The target was 4a-hydroxytetrahydrobiopterin dehydratase from Chloroflexota.

Target sequence: MEELANQKCVACDRGAPKADDGLIHQFLQTSDDWDLVKEDDIPKLMRIYKFNNFKSALEFSNLIGDMAEEEGHHPLIITEWGKVTIKWWTHKIKNLHLNDLIAAAKTENLYINVSQ

Starting nanobody, numbered sequentially along the chain: QVQLVESGGGVVQPGRSLRLSCAASGSTSNIAFEGWYRQAPGKQRELVASINLDDGSTNYADSVKGRFTISRDNSKNTMYLQMNSLKPEDTAVYYCYALVEVRLAPGVYKYPRYWGQGTQVTVSS

Co-folded model of the target and the binder:
């Protein structure tokens, strides 16, 4: 988790390798709140974050958006009253890439910082 | 629902061998991935060996390559870890782990994670 969050996302083309299975499962082992899901044959990392109101949820969504712009890698963000759902995957390869693990770890750090 | 039960741990001298077993029960037909993790005192749990049940591919931590072998008996829903040339650094609680594919809707799957209770392996003189 900590080592991943310190890395930077890199440019990714259609031939880029999928994320290593060992690294995916190591990430999932260190965070019970992240899920592996598959939608229309595309694996994705997903987490649902809970908040007390819409304002806090929207503020967190904007922090994720700022990080995504800085990294050049972008998630699906669903913001609802008291809830933000985040999904990371790499569209160009229709799969998980190392960038998705990096971004998920950075998302987690952003949450820790706002919840303290 | 999947339940995992480890066995085969114990105390052995360096250089000896142990074989760990992980018996899976319940809704086992949808297990997609299985593995062994270990946790030494004061350390984080680390992946030791794994097997992808879709294509049969295996993965090993660098520290155990050439010494440990993961295998599976599908008829018994049992995974094994053969641990040869054991070292004091292999001392840990060993956990089996399974990732189960659950269909939520057409084309939508979730992968809940299941852990065993752990079995102690101690390598000392």
């Amino acid at each position: 988790m900590e080592e991943l969050a310190n890395q930077k996302c890199v440019a990714c083309d259609r031939g880029a390798p999928k994320a290593d299975d060992g690294l995916i499962h190591q990430f999932l082992q260190t965070s019970d709140d992240w899920d592996l899901v598959k939608e229309d044959d595309i694996p994705k990392l997903m987490r649902i974050y809970k908040f007390n109101n819409f304002k806090s949820a929207l503020e967190f969504s904007n922090l994720i958006g700022d990080m995504a712009e800085e990294e050049g890698h972008h998630p699906l963000i669903i913001t609802e009253w008291g809830k933000v759902t985040i999904k990371w995957w790499t569209h160009k390869i229709k799969n998980l890439h190392l960038n998705d693990l990096i971004a998920a770890a950075k998302t987690e750090n952003l949450y820790i910082n706002v919840s303290q | 629902q999947v339940q995992l039960v480890e066995s085969g741990g114990g105390v052995v001298q360096p250089g000896r061998s142990l074989r760990l077993s992980c018996a899976a029960s319940g809704s086992t037909s949808n297990i997609a991935f299985e593995g062994w993790y270990r946790q030494a005192p004061g350390k984080q749990r680390e992946l030791v060996a794994s097997i992808n049940l879709d294509d049969g591919s295996t993965n090993y931590a660098d520290s155990v390559k050439g010494r440990f072998t993961i295998s599976r008996d599908n008829s018994k829903n049992t995974m094994y870890l053969q641990m040869n040339s054991l070292k004091p650094e292999d001392t840990a609680v060993y956990y089996c782990y399974a990732l189960v594919e659950v269909r939520l809707a057409p084309g939508v799957y979730k992968y809940p994670r299941y852990w065993g209770q752990g079995t102690q392996v101690t390598v000392s003189s």

All structures and binding outcomes described here were computed by a prediction model, and none was measured.

Step 1 was E34M+P112K, and the modelled interaction got stronger than that of the starting design. Neither position 34 in the binder's CDR1 nor position 112 in its CDR3 had a steady contact with the target, before or after. Elsewhere the interface even thinned a little: binder L99 eased away from target H25, and binder Y111 lost both its hydrogen bond and its packing with target K38. The contacts therefore did not explain the gain. An effect on the nanobody's own structure was possible, but neither mutation could be credited alone. The double mutant became the incumbent.

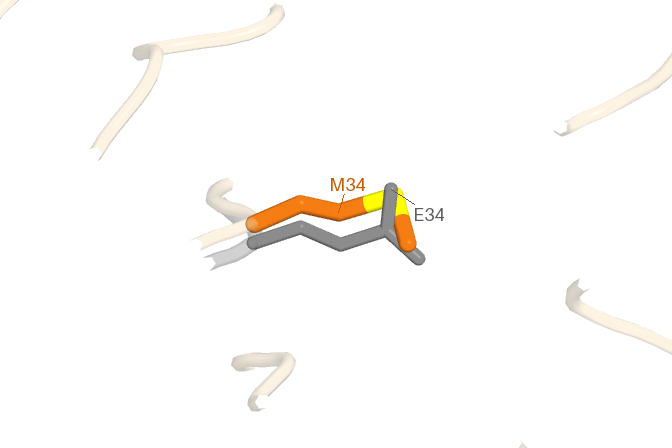
The E34M site, with the old side chain in gray and the new one in orange; target residues, blue in these close-ups, were too distant to be drawn here. Here and below, any dashes link polar atoms that lie close in one sampled model; some don't hold up in repeat predictions, and the text doesn't count them.

Step 2 tried N52Y+G107H, which was inferior to the incumbent by the score. In CDR2, N52 had only grazed target D21, whereas the longer tyrosine lay against it and formed a hydrogen bond. In CDR3, H107 kept the glycine's backbone hydrogen bond with target D40 and added packing there. Binder Y111 also recovered its bond to target K38. Against those gains, binder Y37 lost its hydrogen bond to the backbone of target H25, binder L47 came off target G22, and binder N59 lost its bond to target D20. The added bulk may have shifted how the nanobody sat on the target's helix. Both mutations were dropped.

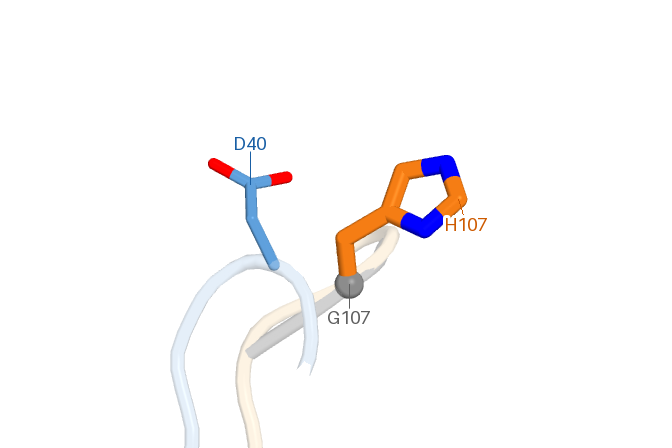
G107H in the binder, next to target D40.

With V108R+K112P in step 3, predicted affinity was lower. V108 in CDR3 had made only glancing contact with target K38 and E39, and the arginine formed a salt bridge with E39. The restored proline at 112, like the lysine, had no steady partner, while binder Y111 regained its hydrogen bond and packing with target K38. These added contacts did not account for the decline. A salt bridge at the edge of an interface often contributes little, since both charges are already well solvated by water. The incumbent stayed.

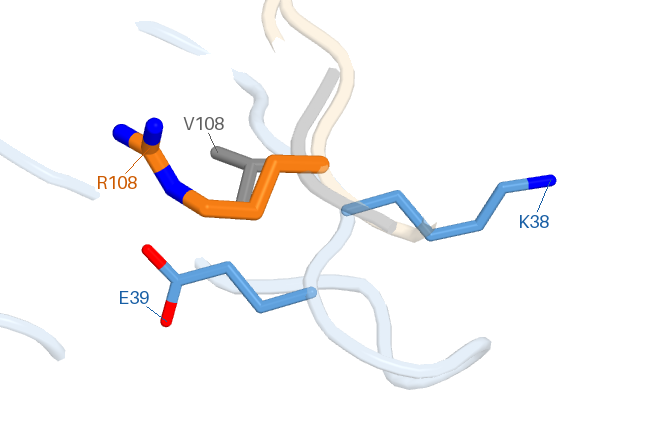
V108R in the binder, with target K38 and E39.

Step 4 combined S50D+V108G, and the modelled interaction got much weaker. Beforehand, S50 in CDR2 had been in light contact with target H25, as had V108 with target K38 and E39. The mutant could not be placed reliably on the target, so there were no new contacts to read. A charge at 50 may have been costly to bury, and a glycine at 108 may have loosened CDR3, but this step could not separate the two. Neither was kept.

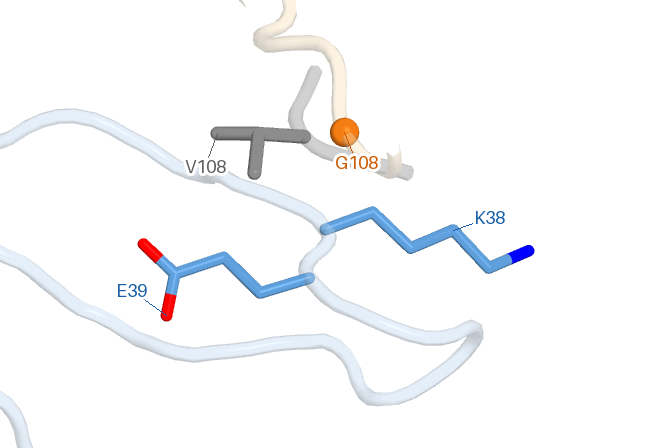
The binder's V108G site beside target K38 and E39.

Step 5 was the single mutation F33L, and predicted affinity was far lower. This CDR1 residue rested against target H25 as either phenylalanine or leucine. Elsewhere, binder R113 lost its hydrogen bond to the backbone of target W34, and binder Y111 regained its bond and packing with target K38. Because nothing else was mutated, the loss belonged to position 33. A reasonable inference was that the flat aromatic ring suited the histidine in a way that a smaller, branched side chain could not, even though both are hydrophobic. F33 was retained.

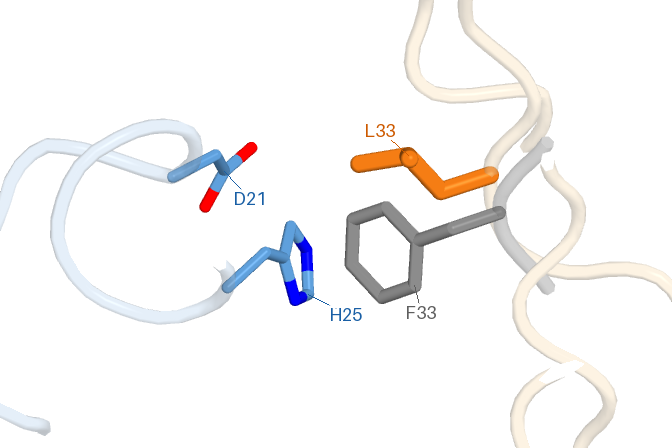
F33L in the binder, with target D21 and H25.

L99R+Y109G, in step 6, proved far inferior by the score. Both positions belonged to CDR3. L99 had sat loosely among target H25, L28 and L36, a largely nonpolar patch. Y109 had paired its backbone with that of target K38 and also leaned on that residue. No trustworthy arrangement of the mutant complex emerged, so any explanation rested on the old contacts. Arginine would have brought a long, charged side chain up to the leucines, while glycine would have removed the ring and made a paired stretch of backbone more flexible. Either could have done the damage, and both were discarded.

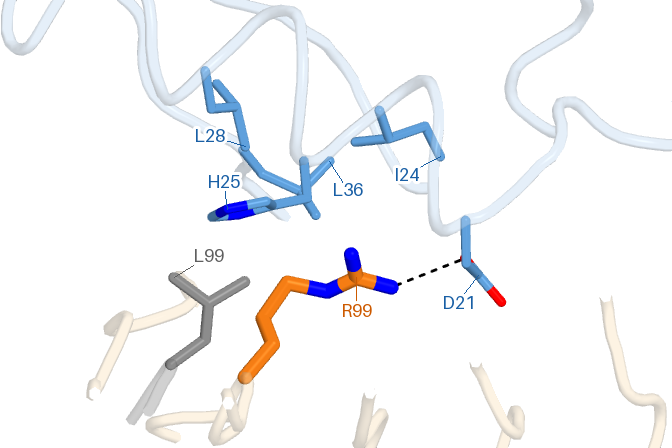
The binder's L99R site, with target D21, I24, H25, L28 and L36.

Step 7 introduced S57H+G107N, and predicted affinity was essentially unchanged. Position 57 in CDR2 only skimmed target D21, whether serine or histidine. N107 preserved the backbone hydrogen bond with target D40 and added some packing against it. A bond between backbones needs no particular side chain, which probably helped position 107 accept the change. With no clear gain, the incumbent remained E34M+P112K.

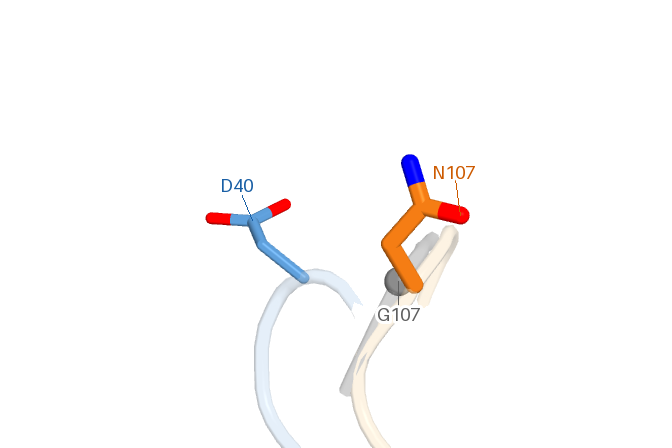
G107N in the binder, beside target D40.

In step 8, S50D+R113H made the modelled interaction weaker. R113 in CDR3 had been heavily engaged with the target, lying against L28 and D32, hydrogen bonding to the backbones of S31, D32 and W34, and forming a salt bridge with D32. Histidine kept only a faint contact with target L28. Meanwhile, binder D50 gained a hydrogen bond to target H25, binder F33 and L99 settled against target D21 and H25 respectively, and binder N59 lost its bond to target D20. It was tempting to blame the missing arginine network, but S50D had now appeared in two losing designs, and neither mutation had been tested alone. The pair was set aside.

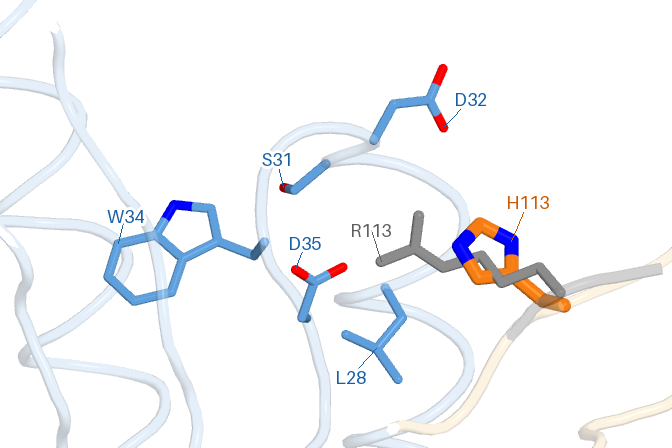
R113H in the binder, with target L28, S31, D32, W34 and D35.

Step 9 tested R113M alone, and predicted affinity was higher. Methionine gave up all of the arginine's hydrogen bonds and its salt bridge, making only light contact with target H25, L28 and Q29. The gains appeared elsewhere along the target's helix: binder F33 reached target D21, binder Y37 bonded to the backbone of target Q26, and binder Y97 bonded to target H25. A flexible, uncharged side chain may have let the nanobody seat itself better there. The arginine's network was evidently dispensable, so its loss alone was a poor explanation for step 8. The incumbent became E34M+P112K+R113M.

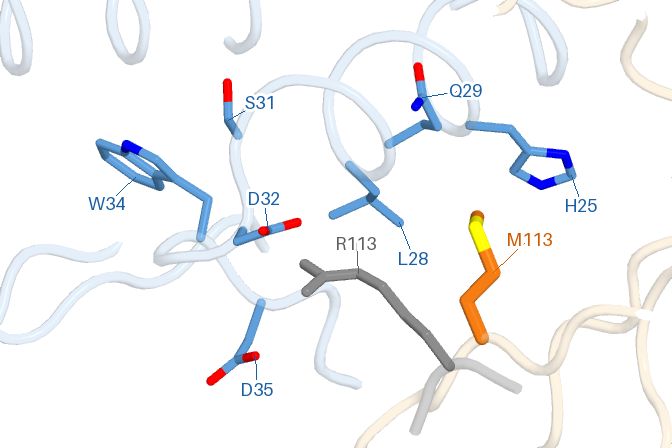
R113M in the binder, with target H25, L28, Q29, S31, D32, W34 and D35.

Step 10 paired F33L+G107N, and the result was far inferior to the new incumbent by the score. F33 had covered both target D21 and H25, whereas leucine reached only H25. N107 retained the backbone bond with target D40. Binder Y37 lost its bond to the backbone of target H25 and its packing with target Q29, and binder N59 let go of target D20. Since F33L had been very costly alone and G107N had been part of a neutral pair, the leucine was the likelier cause. Neither was carried forward.

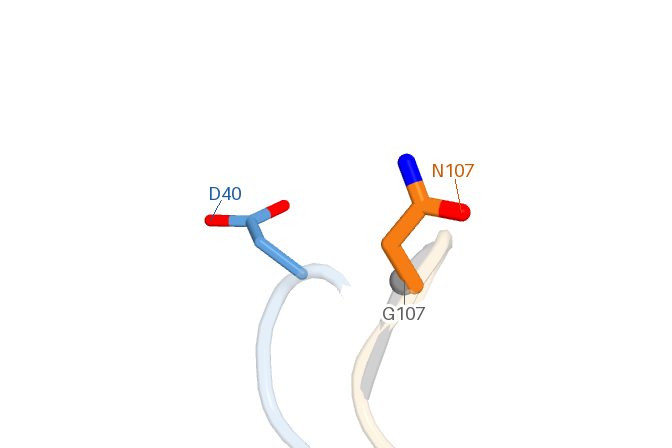
The binder's G107N site and target D40.

For Y109Q+K110F in step 11, predicted affinity came out lower. These CDR3 neighbours ran alongside the target's strand. Glutamine at 109 maintained the backbone pairing with target K38 but lost the packing that tyrosine had supplied. K110 had lain against target D35 and formed a salt bridge with it, and phenylalanine exchanged both for a nonpolar contact with target V37. The new contact apparently did not make up for the lost ring and charge pair, though their shares in the decline were unknown. The incumbent kept Y109 and K110.

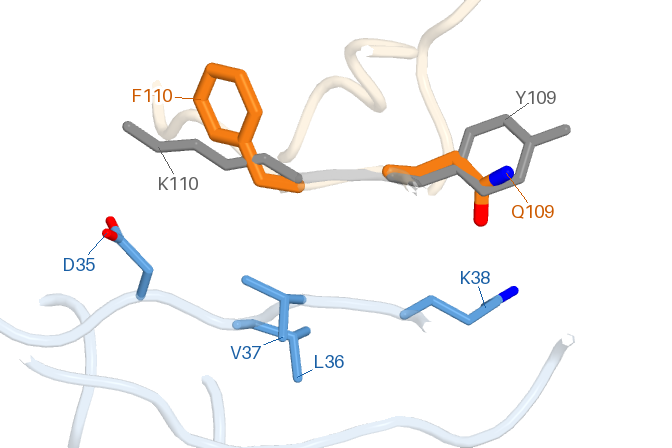
Y109Q+K110F in the binder, alongside target D35, L36, V37 and K38.

Step 12 was F33I+K110V, and the modelled interaction became much weaker. Like leucine, isoleucine at 33 held on to target H25 but lost target D21. Valine at 110 touched target D35 and V37 but had no charge for the salt bridge. As in step 10, binder Y37 lost its hold on target H25 and Q29, and binder N59 its bond to target D20. Every design with an aliphatic residue at 33 had now fallen steeply, which supported a need for the ring, although K110V may have contributed here. Both mutations were rejected.

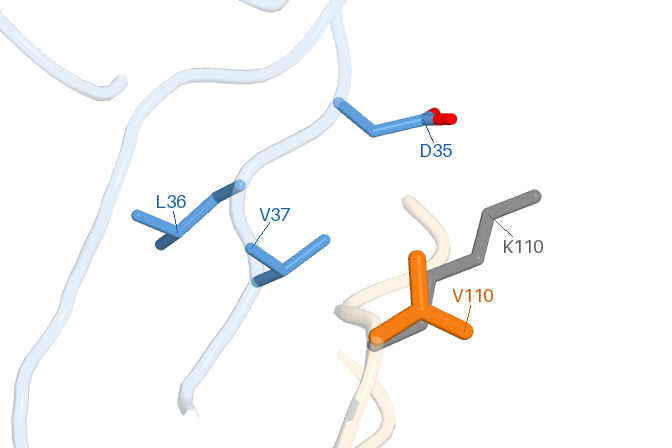
K110V in the binder, with target D35, L36 and V37.

Step 13 brought N59S+K112P, which was superior by the score. Serine at 59 in CDR2 hydrogen bonded to target D20, as asparagine had, and position 112 still had no steady target contact. The framework residue L47 gained packing against target H25 and Q26, while binder Y37 lost its bond to the backbone of target Q26. Reaching D20 with a shorter side chain may have let the framework draw closer to the helix, but an effect of proline on the shape of CDR3 could not be excluded. Both were kept. With 112 back to its starting residue, the incumbent was now E34M+N59S+R113M.

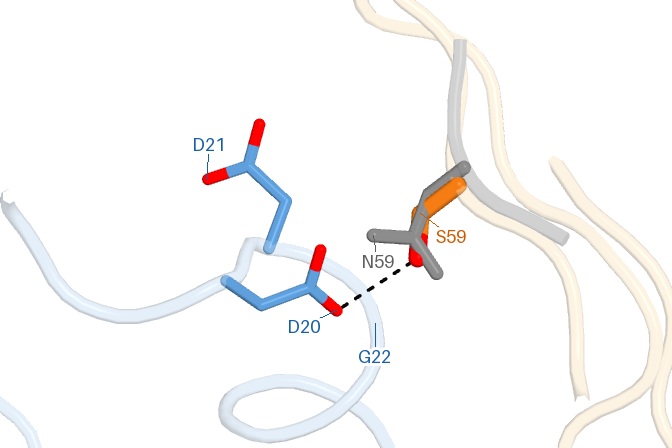
N59S in the binder, with target D20, D21 and G22.

G107T alone, in step 14, left the modelled interaction about as strong as before. Threonine kept the backbone bond with target D40 and added both packing and a further hydrogen bond to that residue. At the same time, binder Y37 lost its bond to the backbone of target H25 and its contact with target Q29. The gains and losses may have cancelled, or none of them may have mattered much. Glycine stayed in the incumbent.

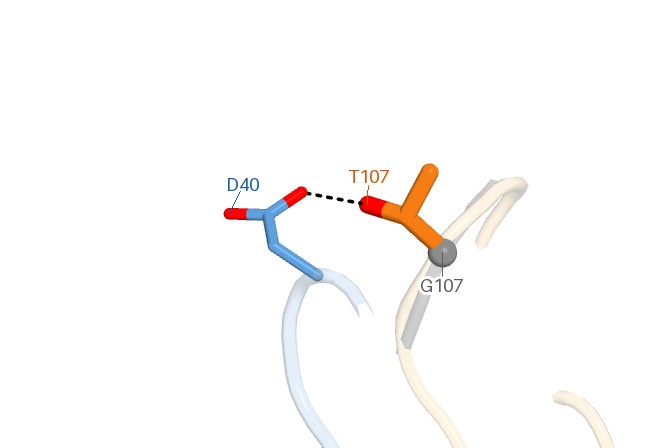
G107T in the binder, next to target D40.

Step 15 tried S59N+V108A, and predicted affinity was lower. Asparagine at 59 still bonded to target D20, and alanine at 108, like valine, only brushed target K38 and E39. The one contact lost was between binder L47 and target H25, which had appeared when serine came in. That fitted the idea that a short residue at 59 helped the framework approach the helix. However, every design that replaced V108 had also lost ground, so the alanine could have been responsible too. The incumbent was unchanged.

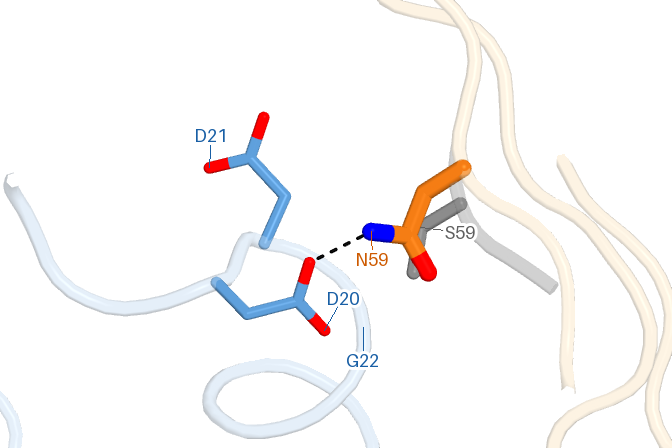
S59N in the binder, with target D20, D21 and G22.

The best design overall was the one from step 13, E34M+N59S+R113M, and its predicted affinity was far higher than that of the starting nanobody. Its interface was modelled with confidence. Of its mutations, only R113M had been tested in isolation.

Final sequence: QVQLVESGGGVVQPGRSLRLSCAASGSTSNIAFMGWYRQAPGKQRELVASINLDDGSTSYADSVKGRFTISRDNSKNTMYLQMNSLKPEDTAVYYCYALVEVRLAPGVYKYPMYWGQGTQVTVSS

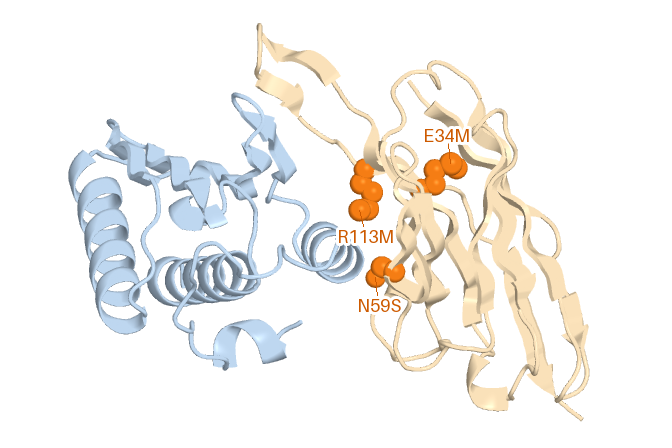
The whole final complex, with the target in pale blue, the binder in pale orange and the side chains that differ from the start as orange spheres.

Taken together, the predictions favored a binder that held both the target's helix and its neighbouring strand. On the helix, target H25 was the hub, surrounded by binder F33, Y37, L47, Y97, L99 and M113. The framework residues Y37, R45 and L47 also covered target Q26 and Q29 between them. The clearest preferences were for the aromatic phenylalanine at 33 and for methionine over arginine at 113. A small hydrogen bonding residue at 59, facing target D20, was favored with less certainty, and the contribution of M34 remained unexplained.

Along the strand, the favored design paired the backbones of binder G107, Y109 and Y111 with target D40, K38 and L36, and set binder E101 and K110 against the opposite charges of target K38 and D35. It kept valine at 108, tyrosine at 109 and lysine at 110, while a larger side chain at 107 brought no evident benefit.

The predictions argued most strongly against an aliphatic residue at binder position 33. On the weaker evidence of paired mutations, they also disfavored aspartate at 50 or arginine at 99 near target H25, glycine at 108 or 109, and loss of the positive charge at 110. Extra polar contacts were a poor guide on their own, since several designs gained them with no rise in predicted affinity.